# An antibody Fv against a Desulfitobacteriaceae toxin-antitoxin repressor

The starting design is an antibody Fv that sits against a helical face of its target, the cytotoxic translational repressor of a Desulfitobacteriaceae toxin-antitoxin stability system. Every structure and outcome here is computed, not measured.

Target: MNIVITTRAKKDLEKLDKATRNRVYLALEHFVAGQRVDIKKLRGSENYRIRVGECRVIIDISKQTVTVYTFRVLHSKEAYDK

Starting design: VH: QVQLQESGAEVMKPGASVKISCKATGYTFTSYFMEWMKQRPGGGLEYIGEIFIALGFTYYNEKFKGKATFTADTSSNTAYMQLSSLTSEDSAVYYCARADLVPDYWGQGTTLTVSS VL: DIELTQSPATLSVTPGDSVSLSCRASQSVGNNLHWYQQKSHEPPRLLIKYASQLQSGIPSRFSGSGSGTDFTLSINSVETEDFGMYFCGQDGGSSLTFGGGTKLEIK

In silico complex, binder last:
């Protein structure tokens, strides 16, 4: 299973503190290795989110490819409305 | 036991490139980040960036974008850092360090001397 | 980048003394502050992670405290093996940054 990180998601990851960014990478590796992660399908969308501490990582899963679109900080409803 | 063995000291001319290796033993190489640090004479430590070995994802400190490039070879459990377009400002000791989240085991360091 | 300022630059002590080393961050890093020891001709060694968590294998005479912007590394009854450089490092920003170091030397 392959992981592709979009240009937007890479920019979002680079803005995070180092510890949180690295936890996101570890969670993505756990997911593609078949390990349990906190994943749910997003309401009204074909996308999923993986929760990593205070962050939600928005992904699409298609034919053995996981595409990371973006992520948001859990604390702010404004992060989801933007 | 965790060990990180770096390649030997290098003496280089300005404008050249160098590739420093970091061979890991004693742990699952693909489960960790490899981080790279620079230490100048006088003791200052600078973070260059990191590679997540399992997925090949890299992060570069803005100061080192275009200077440093990270790669890894999982068949030999070896991480690499290439430094390009060397100048005397690149003369330093370079460390690799394994990290889960915090760098905990460091290599012995590679001394790079760039003669002007 | 978050700047870390360590003080004093040099601390001269006799074995058996107790000492405290300071690290101040230019903005809050929460508890994302770690302490390293570096002896002459050796790589850094992780002592304390997350401000106060003693790394496995490190003697209990080392302790860390603080949060936010002000952090302290304490050494209770310095031993001869403790002389060397001490660095704080933070990962509360996008890049890991280090303080300038405190040299602990024999008086």
């Amino acid at each position: 299973m392959n992981i592709v990180i979009t240009t937007r998601a890479k920019k979002d990851l680079e803005k995070l503190d180092k510890a949180t960014r690295n936890r996101v990478y570890l969670a993505l590796e756990h997911f593609v290795a078949g390990q349990r992660v906190d994943i749910k399908k997003l309401r009204g969308s074909e996308n999923y989110r993986i929760r990593v501490g205070e962050c939600r990582v928005i992904i699409d899963i298609s034919k053995q490819t996981v595409t990371v679109y973006t992520f948001r900080v859990l604390h702010s409803k404004e992060a989801y409305d933007k | 036991q965790v060990q990180l063995q770096e390649s030997g000291a290098e003496v280089m001319k300005p404008g050249a490139s160098v590739k420093i290796s970091c061979k890991a033993t004693g742990y699952t190489f693909t489960s960790y980040f490899m981080e790279w640090m620079k230490q100048r004479p006088g003791g200052g430590l600078e973070y260059i960036g990191e590679i997540f070995i399992a997925l090949g994802f890299t992060y570069y400190n803005e100061k080192f974008k275009g200077k440093a490039t990270f790669t890894a070879d999982t068949s030999s459990n070896t991480a690499y850092m290439q430094l390009s377009s060397l100048t005397s400002e690149d003369s330093a000791v370079y460390y690799c360090a394994r990290a889960d989240l915090v760098p905990d085991y460091w290599g012995q360091g590679t001394t790079l001397t760039v003669s002007s | 980048d978050i700047e870390l300022t360590q003080s004093p630059a040099t601390l001269s002590v006799t074995p058996g003394d107790s000492v405290s080393l300071s690290c101040r961050a230019s903005q809050s890093v929460g508890n994302n502050l770690h302490w390293y020891q570096q002896k002459s001709h050796e790589p850094p060694r992780l002592l304390i992670k997350y401000a106060s968590q003693l790394q496995s294998g490190i003697p209990s005479r080392f302790s860390g405290s603080g949060s936010g912007t002000d952090f302290t590394l304490s050494i209770n009854s310095v031993e001869t093996e403790d002389f060397g450089m001490y660095f704080c490092g933070q990962d509360g920003g996008s890049s890991l940054t280090f303080g300038g170091g405190t040299k602990l030397e024999i008086k």

Binder residues are tagged HC (heavy chain) or LC (light chain), and untagged residues belong to the target. Numbering is sequential along each chain.

HC E35 and HC E50 form salt bridges with K18, which LC CDR3 also surrounds. HC E50 additionally engages R21 and N22. Further along the helix, HC F33 and HC F52 cover Y25 and L26. Each mutant is compared with the parent, the best design up to that point.

## HC Y52, S54, F101 and LC A94

The swaps are HC F to Y at position 52, A to S at 54 and L to F at 101, plus LC S to A at 94. They are predicted to weaken binding. Both new hydroxyls hydrogen-bond to E29, and HC F101 reaches L26, but HC residues 33 and 52 lose L26. The polar gains may not repay that lost packing.

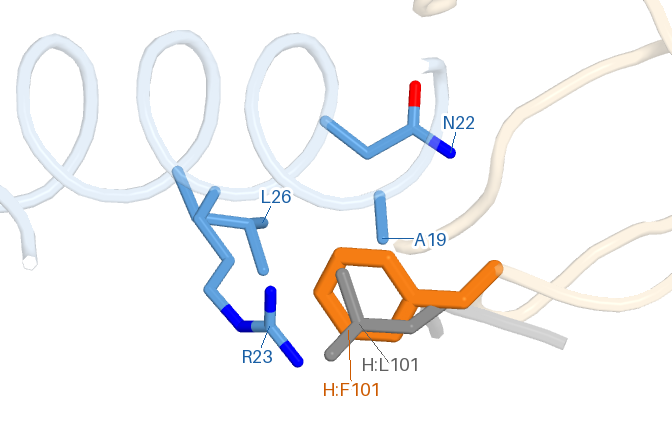
HC L to F at position 101 beside target N22, R23 and L26, with the old side chain gray, the new orange and target residues blue. Each close-up shows one of several predicted models, with close polar atoms joined by dashes; the description keeps to bonds found in a majority of the models.

## HC W50, H54, H58 and LC I32

This mutant combines HC E to W at position 50, A to H at 54 and T to H at 58 with LC N to I at 32. It underperforms badly in silico and yields no reliable pose. Replacing the acid between K18 and R21 with a bulky ring is a plausible cause, though not isolated.

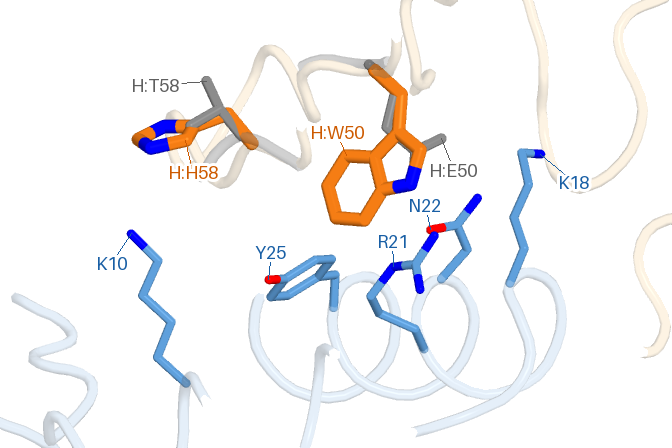
HC E to W at position 50 and T to H at 58, overlaid on the parent's pose near K18, R21 and Y25.

## HC S50, M55 and LC Q91, E94

HC E to S at position 50 and L to M at 55 accompany LC D to Q at 91 and S to E at 94. The modelled interaction gets much weaker, again with uncertain placement. Even a small replacement for HC E50 forfeits its salt bridges, although the other swaps may contribute.

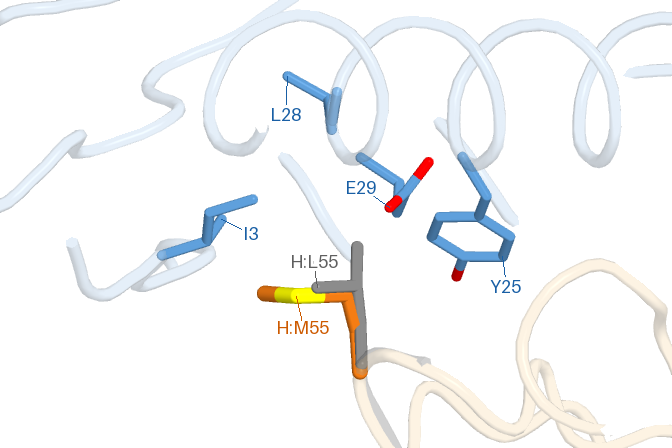
HC L to M at position 55, overlaid on the parent's pose near I3, Y25 and E29.

## HC T33

HC F to T at position 33 is predicted to strengthen binding and becomes the parent. The ring lay against N22, Y25 and L26, whereas threonine only grazes Y25. However, HC E50 now hydrogen-bonds to Y25 and HC Y47 to R21, suggesting that the ring crowded its neighbours.

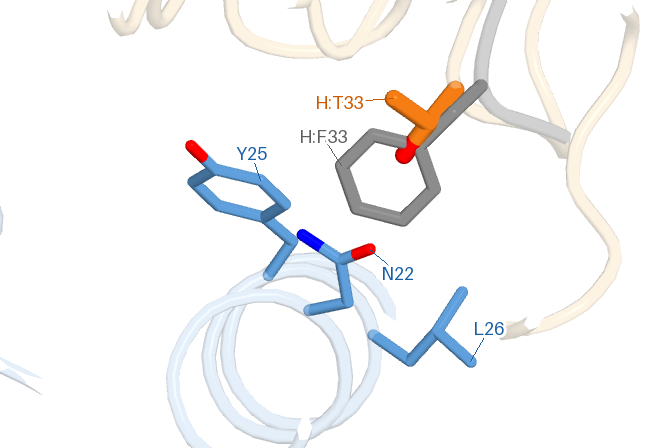
HC F to T at position 33 beside N22, Y25 and L26.

## LC M92

LC G to M at position 92 is inferior by the score. Either residue only brushes D17, but HC E50 loses its bonds to K18 and N22. The added bulk may disturb the loop around K18.

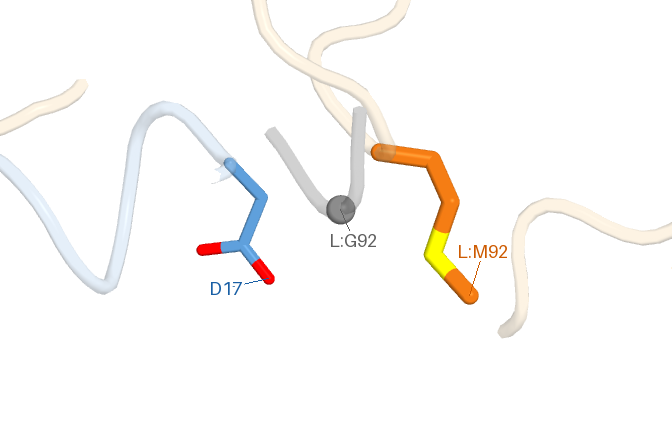
LC G to M at position 92 near D17.

## HC F33, N100 and LC L95

With HC T to F at position 33, HC D to N at 100 and LC S to L at 95, the modelled interaction gets far weaker. The restored ring regains its old contacts, while the HC E50–Y25 and HC Y47–R21 bonds vanish. That fits the crowding idea, but the other swaps, which add only glancing contacts, could share the blame.

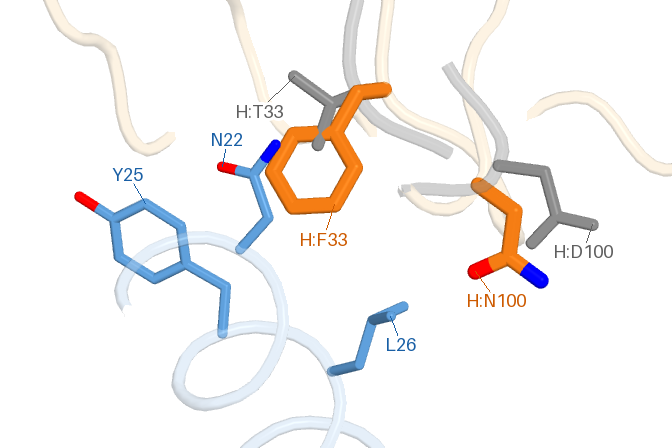
HC T to F at position 33 and D to N at 100 near N22, Y25 and L26.

## HC L54

HC A to L at position 54 leaves predicted binding about level, and the parent stays. Leucine rests against E29 and adds a backbone hydrogen bond there. HC E50 loses its bonds to R21 and Y25, perhaps cancelling the gain.

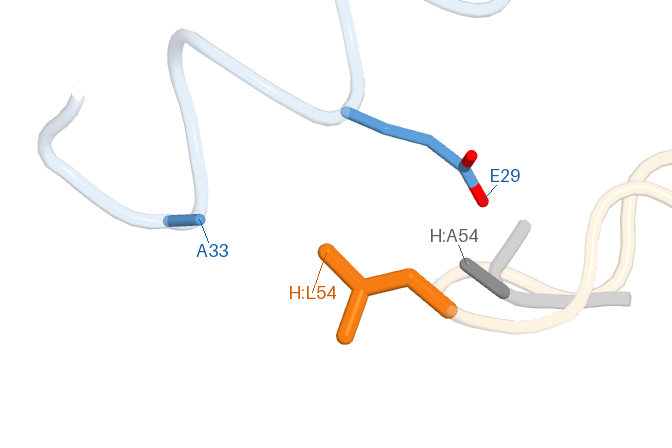
HC A to L at position 54 near E29 and A33.

## HC G31, F59 and LC T94

HC S to G at position 31, HC Y to F at 59 and LC S to T at 94 together outperform the parent in silico and are carried forward. LC T94 adds contact with K15 and keeps the backbone bond to R21. HC F59 still covers E14 and R21, and HC G31 still skims L26. These small differences do not reveal which swap helps.

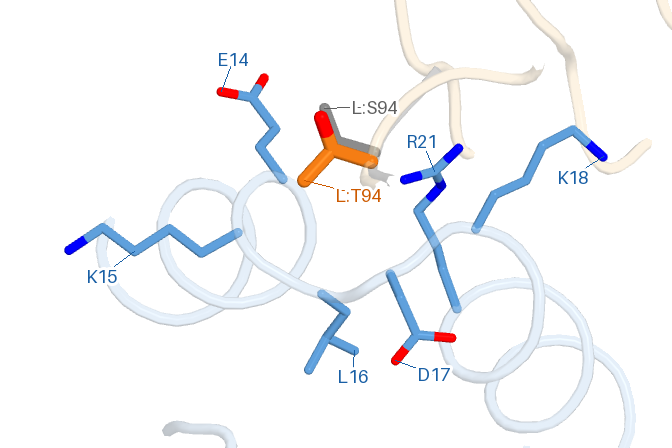
LC S to T at position 94 near K15, K18 and R21.

## LC E55

LC Q to E at position 55 is about even by the score and is not kept. Neither residue makes steady contact with the target, so the new charge has no evident partner.

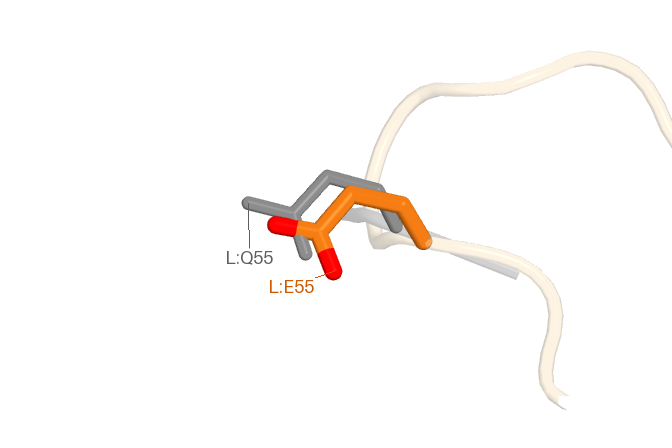
LC Q to E at position 55, with no target residue close enough to draw.

## HC S54

HC A to S at position 54 makes little difference to predicted binding, so the parent stands. Serine touches E29 more fully than alanine does, but forms no hydrogen bond.

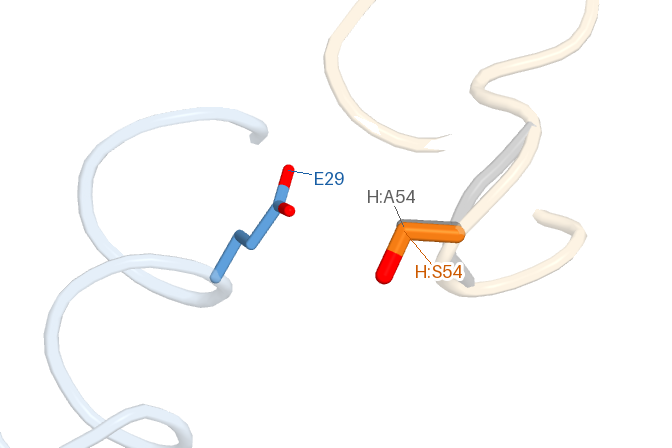
HC A to S at position 54 beside E29.

## HC Y52, S54, G99 and LC S94

The swaps are HC F to Y at position 52, A to S at 54 and A to G at 99, plus LC T to S at 94. The modelled interaction gets stronger, and this mutant becomes the parent.

HC Y52 hydrogen-bonds to R21 and N22, while HC E50 gives up its bonds to R21 and Y25. HC S54 bonds to Y25 and E29, and HC T30 and I53 gain backbone-mediated bonds to Y25. LC S94 lets go of K15. The same HC Y52 and S54 pair appears in the first mutant, where both bond to E29, so its value probably depends on context. The smaller HC T33 and G99 may give it room.

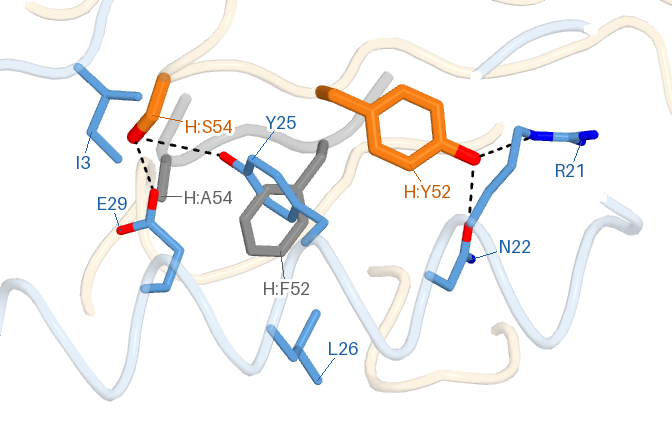
HC F to Y at position 52 and A to S at 54 among R21, N22, Y25 and E29.

## LC A91

LC D to A at position 91 is predicted to weaken binding sharply. Alanine still touches K18 but loses A19, including a backbone-to-backbone hydrogen bond. The HC T30–Y25 and HC Y52–R21 bonds go too. Aspartate may hold the loop in shape, and its charge suits the neighbouring lysine.

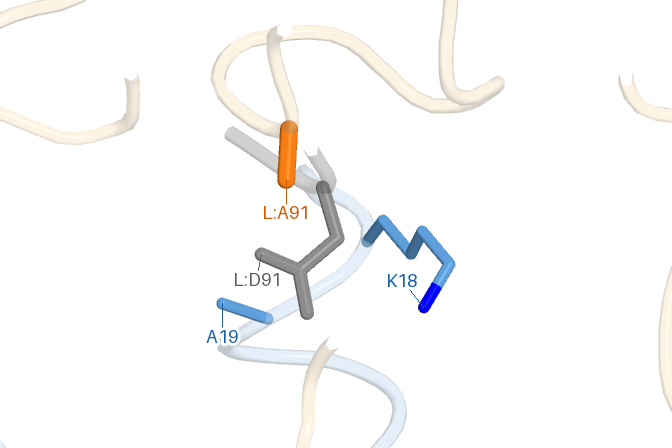
LC D to A at position 91 beside K18 and A19.

## HC V57

HC F to V at position 57 underperforms in silico. In this parent the ring spans K10, L13 and E14, while valine touches Y25 instead. It is probably too short to cover that patch.

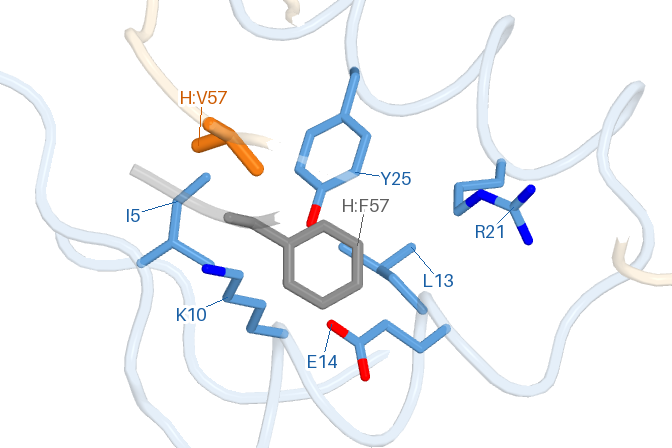
HC F to V at position 57 near K10, L13, E14 and Y25.

## HC D52, Y59 and LC S91, A94

HC Y to D at position 52 and F to Y at 59 join LC D to S at 91 and S to A at 94. The mutant is far inferior by the score. HC D52 lacks tyrosine's bonds to R21 and N22 and sits near E29, which likely repels it. The pose shifts, and the backbone bonds at Y25 disappear. LC S91 keeps the bond to A19, and no single swap can be blamed.

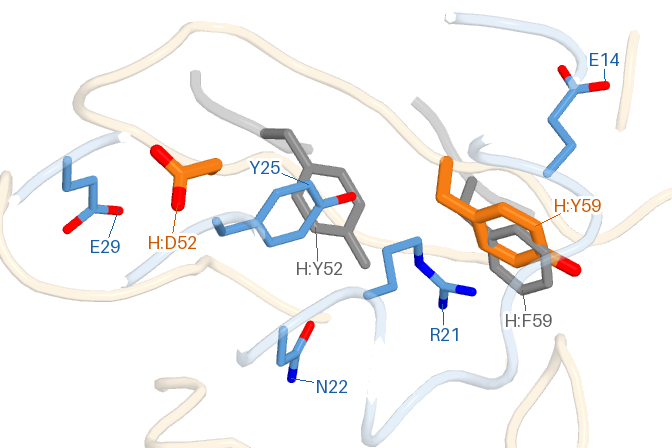
HC Y to D at position 52 and F to Y at 59 near E14, R21, Y25 and E29.

## HC G32, A50, F52 and P57

The HC swaps are Y to G at position 32, E to A at 50, Y to F at 52 and F to P at 57. Predicted binding weakens greatly. HC A50 abandons K18 and N22, HC F52 keeps its packing without the hydroxyl's bonds, and HC P57 leaves the K10 patch. These losses probably add up.

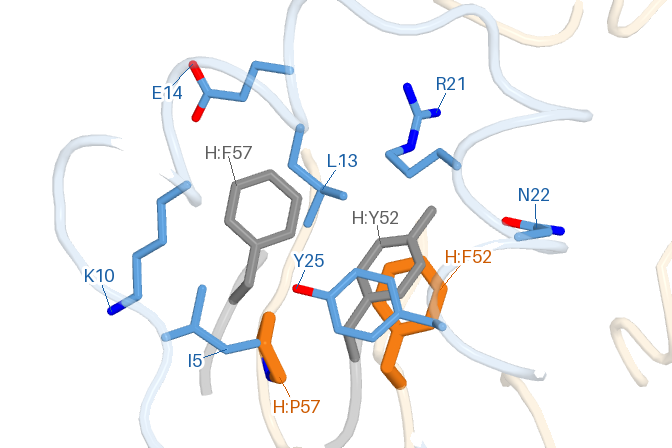
HC Y to F at position 52 and F to P at 57 near K10, L13, R21, N22 and Y25.

## HC T54, M57 and I101

Swapping HC S to T at position 54, F to M at 57 and L to I at 101 makes the modelled interaction weaker. HC T54 keeps E29 but loses Y25, HC M57 misses L13 and E14, and HC I101 trades L26 for A19. Though chemically conservative, the swaps together seem to unsettle the network around Y25.

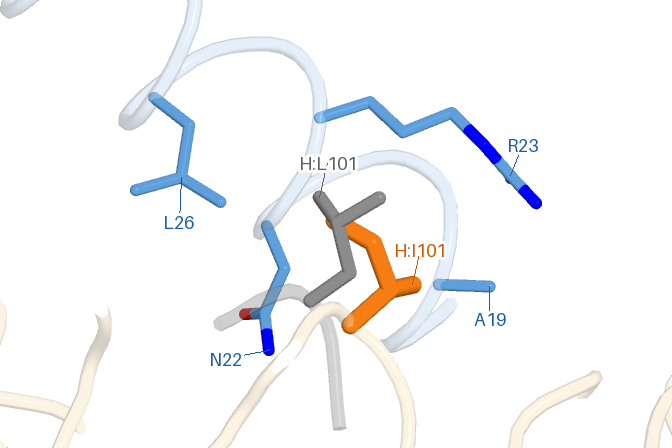
HC L to I at position 101 near A19, N22, R23 and L26.

## The resulting design

The best design is the mutant that introduces HC G99. It carries HC G31, T33, Y52, S54, F59 and G99, with the LC back at its starting sequence. It far outperforms the start in silico, and its interface is confidently predicted.

Final design: VH: QVQLQESGAEVMKPGASVKISCKATGYTFTGYTMEWMKQRPGGGLEYIGEIYISLGFTFYNEKFKGKATFTADTSSNTAYMQLSSLTSEDSAVYYCARGDLVPDYWGQGTTLTVSS VL: DIELTQSPATLSVTPGDSVSLSCRASQSVGNNLHWYQQKSHEPPRLLIKYASQLQSGIPSRFSGSGSGTDFTLSINSVETEDFGMYFCGQDGGSSLTFGGGTKLEIK

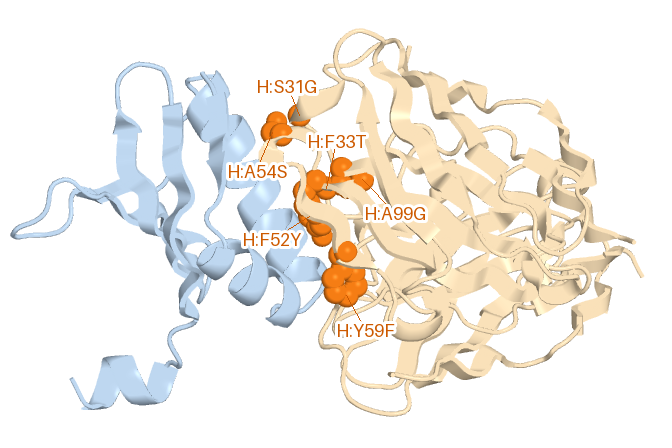
The final complex, with the target pale blue, the binder pale orange and side chains that differ from the start as orange spheres.

## What the target wants

The predictions favor a binder that grips K18, R21, N22 and Y25. K18 suits acids at HC 35 and 50, with LC D91 alongside in a loop that bonds to the target's backbone. With the small HC T33 and G99 present, tyrosine at HC 52 and serine at HC 54 supply hydrogen bonds along the helix. HC F57 provides a broad nonpolar cover for K10, L13 and E14, while HC L101 lies along N22, R23 and L26.

The predictions disfavor phenylalanine at HC 33, methionine at LC 92, alanine at LC 91 and valine at HC 57. Removing HC E50 or placing an acid at HC 52 near E29 also looks costly, though both are seen only alongside other swaps.